# Designing a minibinder for a Pcc1-like subunit

The target is the Pcc1-like subunit of the KEOPS complex from Thermoplasma.

Target sequence: MQVKLYLDGYQYRILRPDVEGRYGKADVSLHSEGGSFYIYIEAPDTGSLRTSLSSIARLFHVIDRMEGLING

Starting binder: MSIIKALKRMAEQARRAGDLPGYAINIIVAAKMEHAGIDSAELGRKLVALADELIELYRPEEDEPSVRALINAIKNFRAAVVDALNN

Computed backbone of the complex, before any changes:
Amino acid sequence: MQVKLYLDGYQYRILRPDVEGRYGKADVSLHSEGGSFYIYIEAPDTGSLRTSLSSIARLFHVIDRMEGLING
Amino acid sequence: MSIIKALKRMAEQARRAGDLPGYAINIIVAAKMEHAGIDSAELGRKLVALADELIELYRPEEDEPSVRALINAIKNFRAAVVDALNN
Repeated sequence: MQVKLYLDGYQYRILRPDVEGRYGKADVSLHSEGGSFYIYIEAPDTGSLRTSLSSIARLFHVIDRMEGLING
Repeated sequence: MSIIKALKRMAEQARRAGDLPGYAINIIVAAKMEHAGIDSAELGRKLVALADELIELYRPEEDEPSVRALINAIKNFRAAVVDALNN
């Protein structure tokens, strides 16, 4: 089972060198396709996919809040 | 006292430890600050306050390992900023 989480190109460029790998039961990779940038998550079952997606969503919530302080 | 440098050092520690949340938080914030040309104590204090807010926001779910990892990553980020503010 798989899902794509779209990023901006800035986040993609910064994360691409070091983010790919296995996180729990899920495989996570970064991709650039047709001018879009995304995290690709593949997991063996719905529960693992949901857990991985929730974890990444919380992470980007934190990052967005912090970036908001920098931008003003 | 460079917050950018402190965050880059913490990102490298997180990378070596396999700590994805720690790496992502520290390196993206450092890169964004560098791109904006902002590395002030005022911003550092705001980042510490926001880190404290986010830690408390997620604390009710801390029993879940991924949330605990996120909270620890925010704490390490906070510590890097505080260290830069004090030195």

All structures and effects described here come from a structural model and remain unverified predictions.

## Trial 1: E53T

In the starting design, our first parent, binder E53 forms a salt bridge with target R65. What happens with threonine instead?

Result: Predicted stability is essentially unchanged, so the parent stays. T53 has no lasting target contact, suggesting that the bridge contributes little.

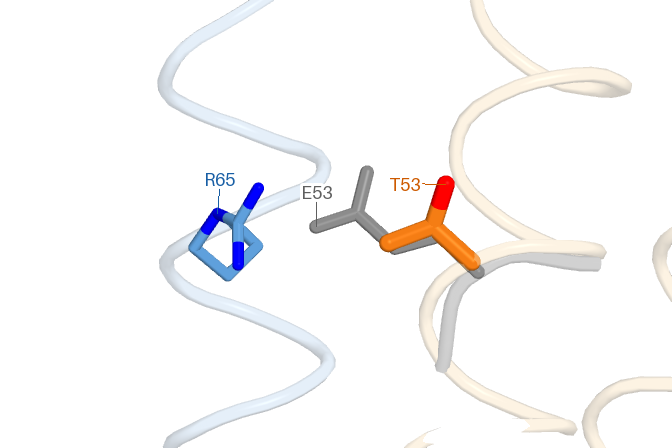
E53T beside target R65, with the old side chain gray, the new one orange and target residues blue. The close-ups each come from a single predicted structure, whose polar contacts are dashed; some don't hold up in repeat predictions, and the text doesn't count them.

## Trial 2: L54M

Binder L54, in helix 3, rests against target V62 and R65. How does the more flexible methionine compare?

Result: The model finds the complex about as stable, and the parent stands. M54 keeps those contacts and reaches target H61, apparently trading one adequate hydrophobic group for another.

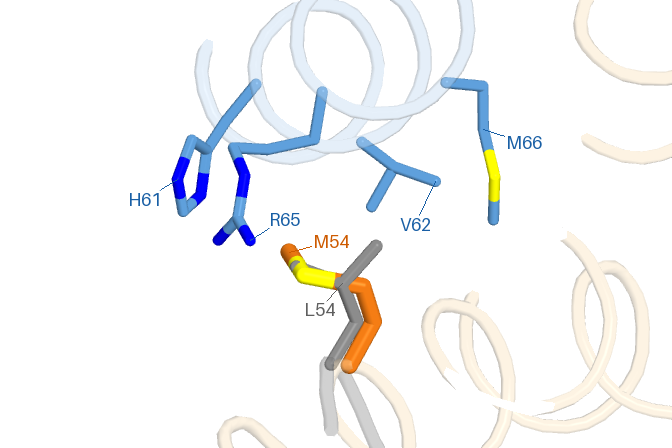
L54M with target H61, V62, R65 and M66.

## Trial 3: E53Q

Glutamine resembles glutamate without the charge. What does it do in place of binder E53, the partner of target R65?

Result: Again no real change is predicted, and E53 stays. Q53 only grazes R65, further evidence that this charge pair is dispensable.

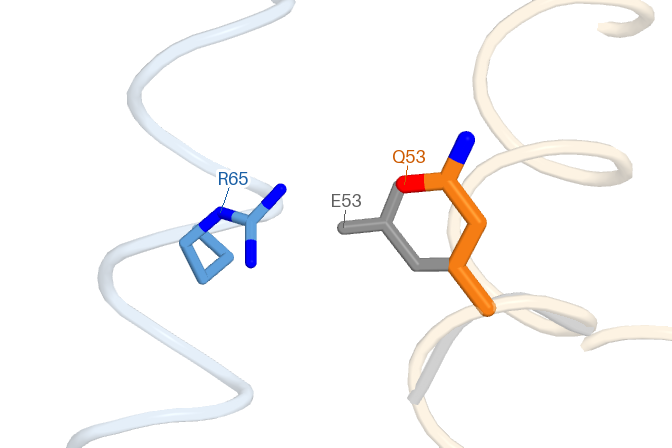
E53Q beside target R65.

## Trial 4: I28W/L47W/L50Y

Binder I28 touches target L15, I63 and E67, while binder L47 and L50 share target M66 and L69, with L50 also meeting R65. How do aromatic rings fare here?

Result: The trio is predicted to destabilize the complex and is dropped. W28 reaches target Q11 and I14, W47 hydrogen-bonds to the M66 backbone, and Y50 leaves M66. Binder I25 and I27 lose packing, so the added bulk may displace neighbors.

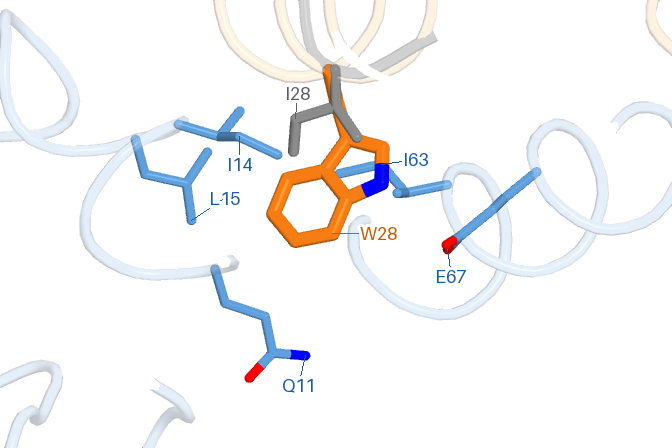
I28W with target Q11, I14, L15, I63 and E67.

## Trial 5: I28T/H35R/L54R

Binder I28 lies against target L15, I63 and E67, binder H35 against target Y10, and binder L54 against target V62 and R65. What follows from threonine at the first site and arginine at the others?

Result: Modelled stability holds level, and the parent remains. T28 hydrogen-bonds to target Q11, R35 stays on Y10, and R54 keeps V62 but sits near the like charge of R65. Gains and losses may cancel.

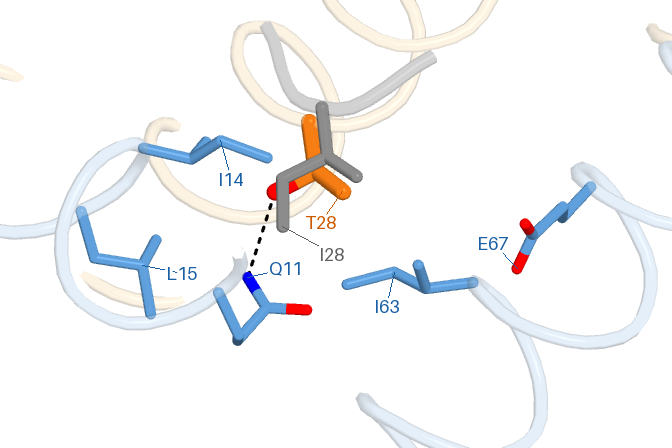
I28T with target Q11, I14, L15, I63 and E67.

## Trial 6: Y23T/A24I/L54R

Binder Y23 contacts target L15 and hydrogen-bonds to target D18, binder A24 touches target L59, and binder L54 meets target V62 and R65. What if the tyrosine shrinks, the alanine grows and the leucine becomes charged?

Result: Together they are predicted to stabilize the complex, and this becomes the parent. T23 hardly touches the target, but I24 fits among target L15, I56 and L59. R54 hydrogen-bonds to target H61, and binder R15 to the target E20 backbone. Fuller hydrophobic packing at 24 is a plausible cause, though no replacement is tested alone.

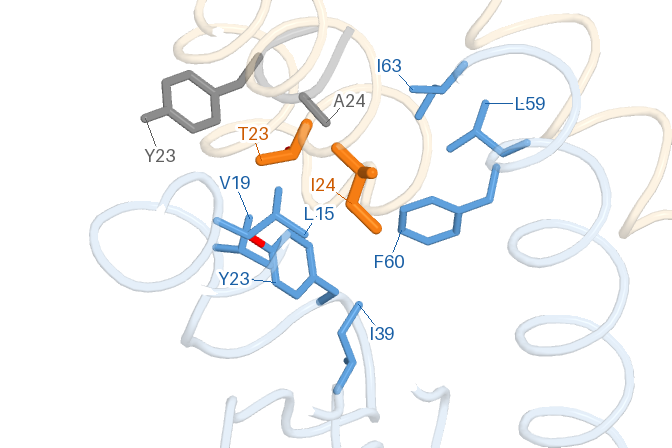
A24I and Y23T with target L15, V19, Y23, I39, L59, F60 and I63.

## Trial 7: A31G/L43Y/E53P

Binder A31 touches target I14, binder L43 covers target L69 and I70, and binder E53 pairs with target R65. What do glycine, tyrosine and proline do at these helical positions?

Result: A large destabilization is predicted, so none is kept. Y43 retains its partners and hydrogen-bonds to the target M66 backbone, but G31 and P53 make little or no contact. Glycine and proline both tend to weaken helices, which may explain why binder I25 and V29 also leave M66.

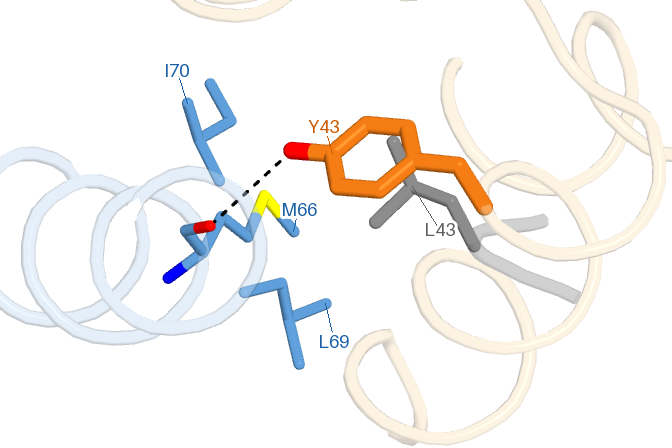
L43Y with target M66, L69 and I70.

## Trial 8: K46R/L47K/F77L

Binder K46 leans on target L69, and binder L47 and F77 on target M66. How does the complex respond to arginine, lysine and leucine, respectively?

Result: The set is predicted to destabilize it severely and is discarded. None of the new residues holds a target contact. A charge at 47 and a smaller group at 77 probably suit the nonpolar M66 poorly.

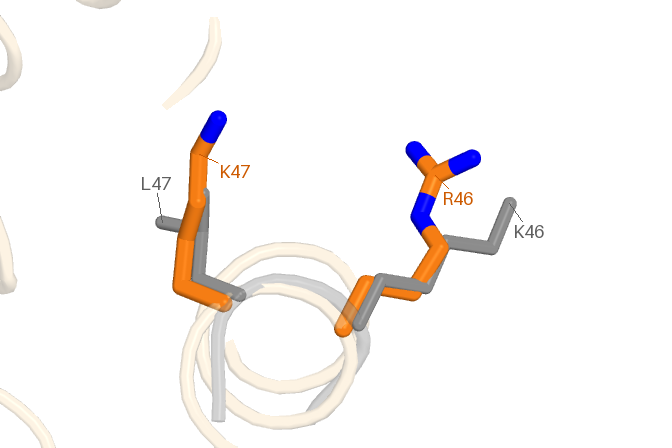
L47K and K46R, with the old binder overlaid on the new pose and no target residue near enough to draw.

## Trial 9: T23M

Binder T23 only brushes target D18, V19 and Y23. What does the longer methionine bring?

Result: It is predicted to destabilize the complex, so T23 stays. M23 settles against those residues, but binder R15 loses target Y23 and binder I74 loses target V62. Filling this space may disturb packing elsewhere.

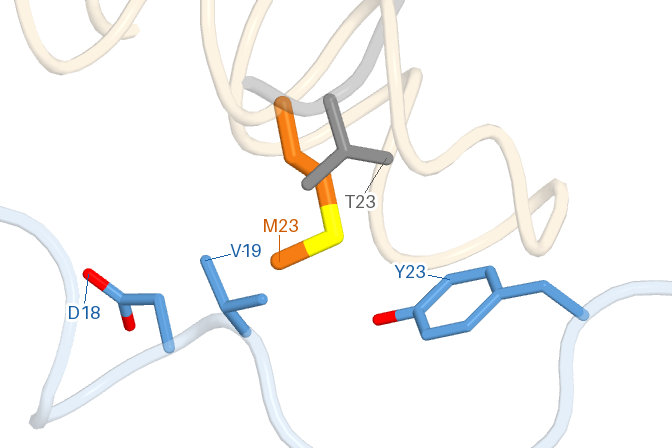
T23M with target D18, V19 and Y23.

## Trial 10: I27H/E61W/S66N

Binder I27 contacts target I14, L15 and D18, binder E61 bridges to target R58, and binder S66 touches target T51. What comes of histidine, tryptophan and asparagine here?

Result: The model predicts destabilization, and the parent is retained. H27 hydrogen-bonds to D18 but leaves L15, W61 finds no stable partner, and N66 stays on T51. The lost packing or the lost bridge could be responsible.

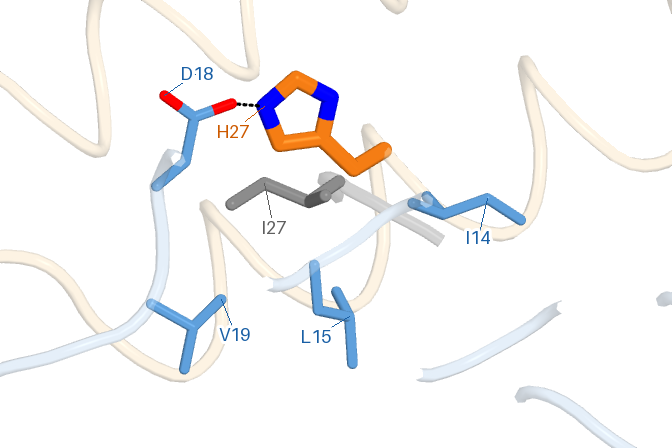
I27H with target I14, L15, D18 and V19.

## Trial 11: R15W

From helix 1, binder R15 hydrogen-bonds to the target E20 backbone and lies against target Y23. How does tryptophan serve here?

Result: Predicted stability falls, so R15 remains. W15 rests on target D18 and V19 without that hydrogen bond, and binder L20 loses target Y23 and I56. Arginine may help position this end of the interface.

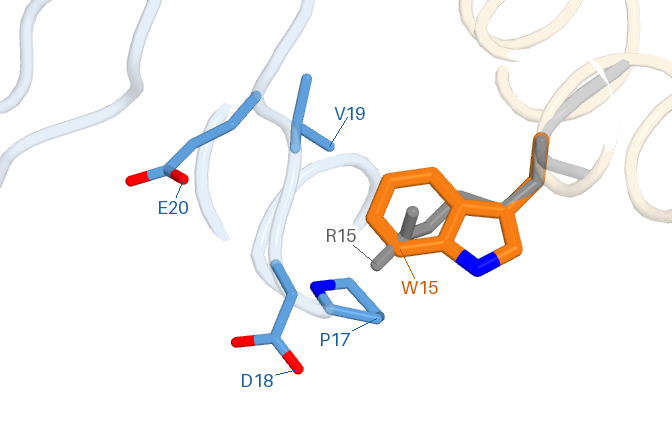
R15W with target P17, D18, V19 and E20, the old binder overlaid on the new pose.

## Trial 12: I28M

Binder I28, in helix 2, now sits against target L15, F60 and I63. What changes with an unbranched methionine?

Result: This replacement is predicted to stabilize the complex and enters the parent. M28 gives up F60, keeps L15 and I63, and reaches target Q11 and I14, while binder K32 gains I63. Tryptophan reached the same residues in trial 4, but a slender, flexible chain probably fits them more easily.

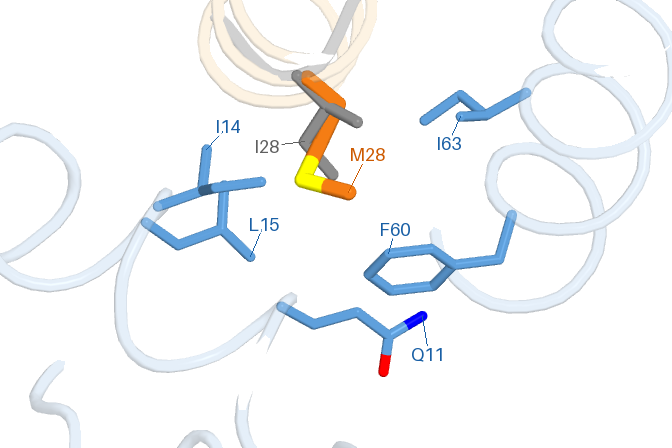
I28M with target Q11, I14, L15, F60 and I63.

## Trial 13: A36K

Binder A36 scarcely reaches target I70 and N71. What difference does lysine make?

Result: Practically none is predicted, and A36 stays. K36 meets I70, but binder K32 loses its salt bridge to target E67, perhaps offsetting the gain.

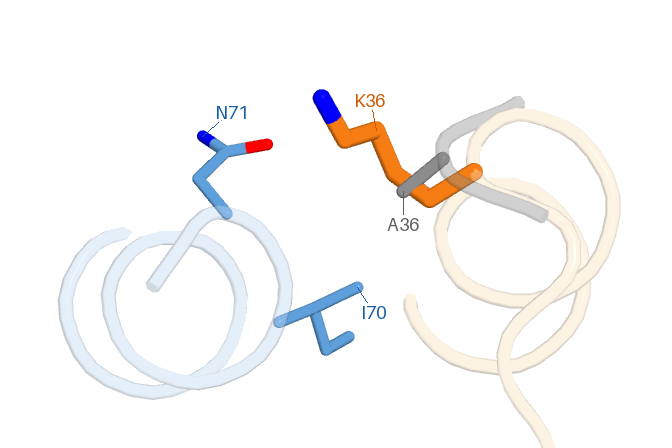
A36K with target I70 and N71.

## Trial 14: S66G

Binder S66, in helix 4, touches target T51, S54 and S55. What if its side chain is removed?

Result: Computed stability is about the same, leaving the parent in place. G66 makes only faint contact, while binder P21 and L70 pick up target S55, possibly compensating.

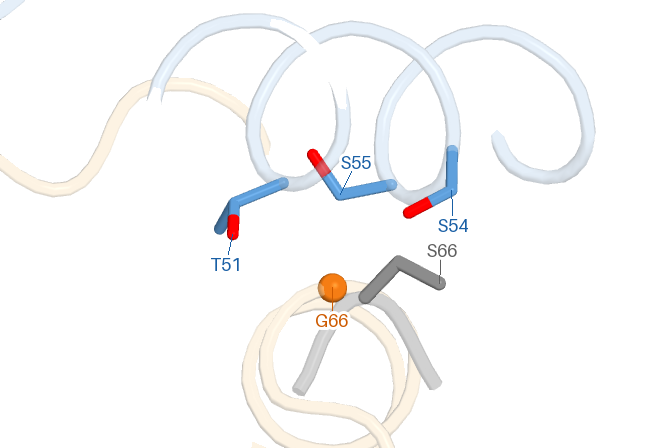
S66G with target T51, S54 and S55.

## Trial 15: H35R/A36K/A51S

Binder H35 grazes target Y10, binder A36 target I70 and N71, and binder A51 target M66. How do arginine, lysine and serine fare at these margins?

Result: They are predicted to destabilize the complex and are set aside. R35 and K36 meet Y10 and I70, while S51 remains marginal. Farther away, binder R15 loses its bond to target E20 and binder L20 leaves target Y23 and I56, which may outweigh the additions.

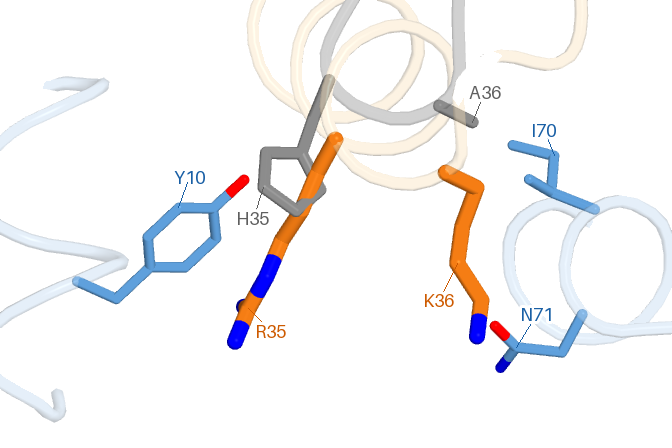
A36K and H35R with target Y10, I70 and N71.

## Trial 16: L43D/L47N/L70F

Binder L43 covers target L69 and I70, binder L47 target M66, and binder L70 target R58 and L59. What happens when the first two turn polar and the third aromatic?

Result: Strong destabilization is predicted, and the leucines stay. D43 and N47 largely lose contact, and F70 shifts to target V62. As in trial 8, polar groups seem ill suited to the patch around target M66 and L69.

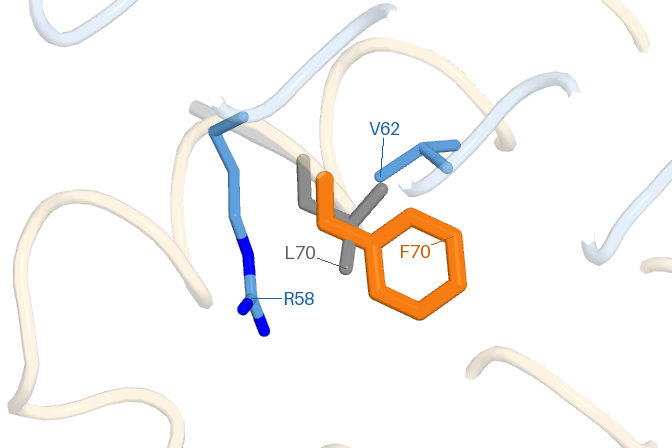
L70F with target R58 and V62, the old binder overlaid on the new pose.

## Trial 17: H35R

Binder H35 makes only slight contact with target Y10. What does arginine do on its own?

Result: It is predicted to destabilize the complex sharply, so H35 stays. R35 lies on Y10, and binder R15 and L20 lose the same contacts as in trial 15. The contacts do not explain why the penalty is so large here yet unseen in trial 5, with a different parent and accompanying replacements.

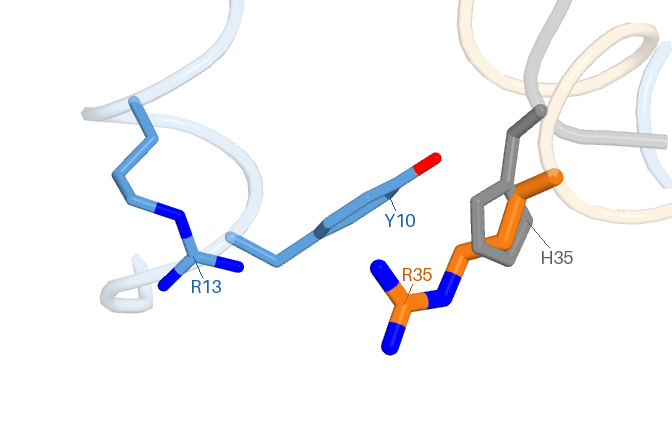
H35R with target Y10 and R13.

## Trial 18: I74F

Binder I74, in helix 4, touches target V62. How does phenylalanine compare?

Result: The complex is predicted to be less stable, and I74 is kept. F74 adds target L59 and M66, but binder I25, V29 and Y58 lose packing, suggesting that the ring crowds an occupied space.

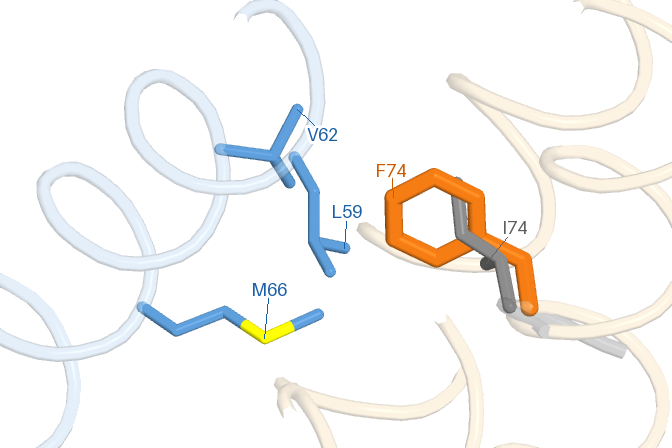
I74F with target L59, V62 and M66.

## Trial 19: M28T/H35R/A36K

Binder M28 spans target Q11, I14, L15 and I63, while binder H35 and A36 skim target Y10 and I70, respectively. What follows from shortening the first and lengthening the others?

Result: The combination is predicted to destabilize the complex, so the parent stands. T28 loses Q11 and L15, while R35 and K36 meet Y10 and I70. Since H35R alone is unfavorable, the shorter side chain at 28 cannot be singled out.

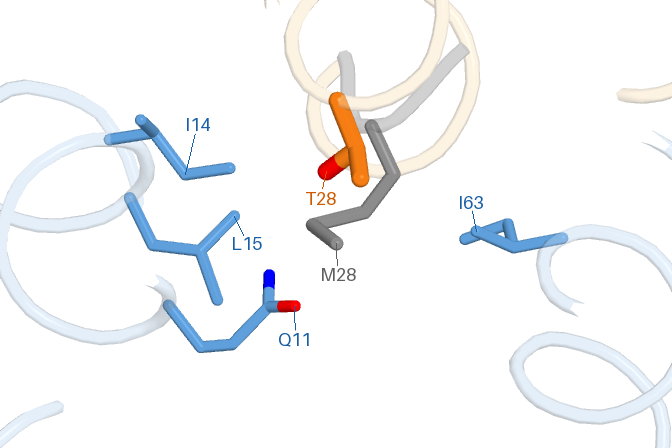
M28T with target Q11, I14, L15 and I63.

## The final design

The best design comes from trial 12 and carries Y23T/A24I/I28M/L54R. Its complex is predicted to be far more stable than the starting one, and the model is confident of the interface.

Final binder: MSIIKALKRMAEQARRAGDLPGTIINIMVAAKMEHAGIDSAELGRKLVALADERIELYRPEEDEPSVRALINAIKNFRAAVVDALNN

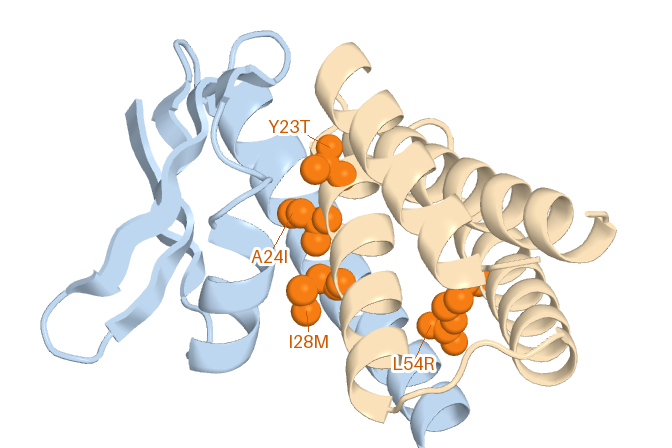
The final complex, with the target pale blue, the binder pale orange and side chains that differ from the start as orange spheres.

## What this target wants

The predictions favor hydrophobic side chains that fit without crowding. On binder helix 2, I24 packs among target L15, I56, L59 and F60, and flexible M28 spans target Q11, I14, L15 and I63. Binder I25, V29, L43, L47, L50 and F77 supply nonpolar cover for target M66, L69 and I70, and binder I74 suits target V62 better than phenylalanine does.

At the edges, the model favors binder R15 for its hydrogen bond to the target E20 backbone, threonine over methionine at binder position 23, and histidine over arginine at 35. Binder positions 36, 53, 54 and 66 tolerate some variation.

The predictions discourage extra bulk in filled spaces and, though only tested in combinations, polar groups at binder 43 and 47 and helix breakers at 31 and 53. A new contact appears worthwhile only when the surrounding packing survives.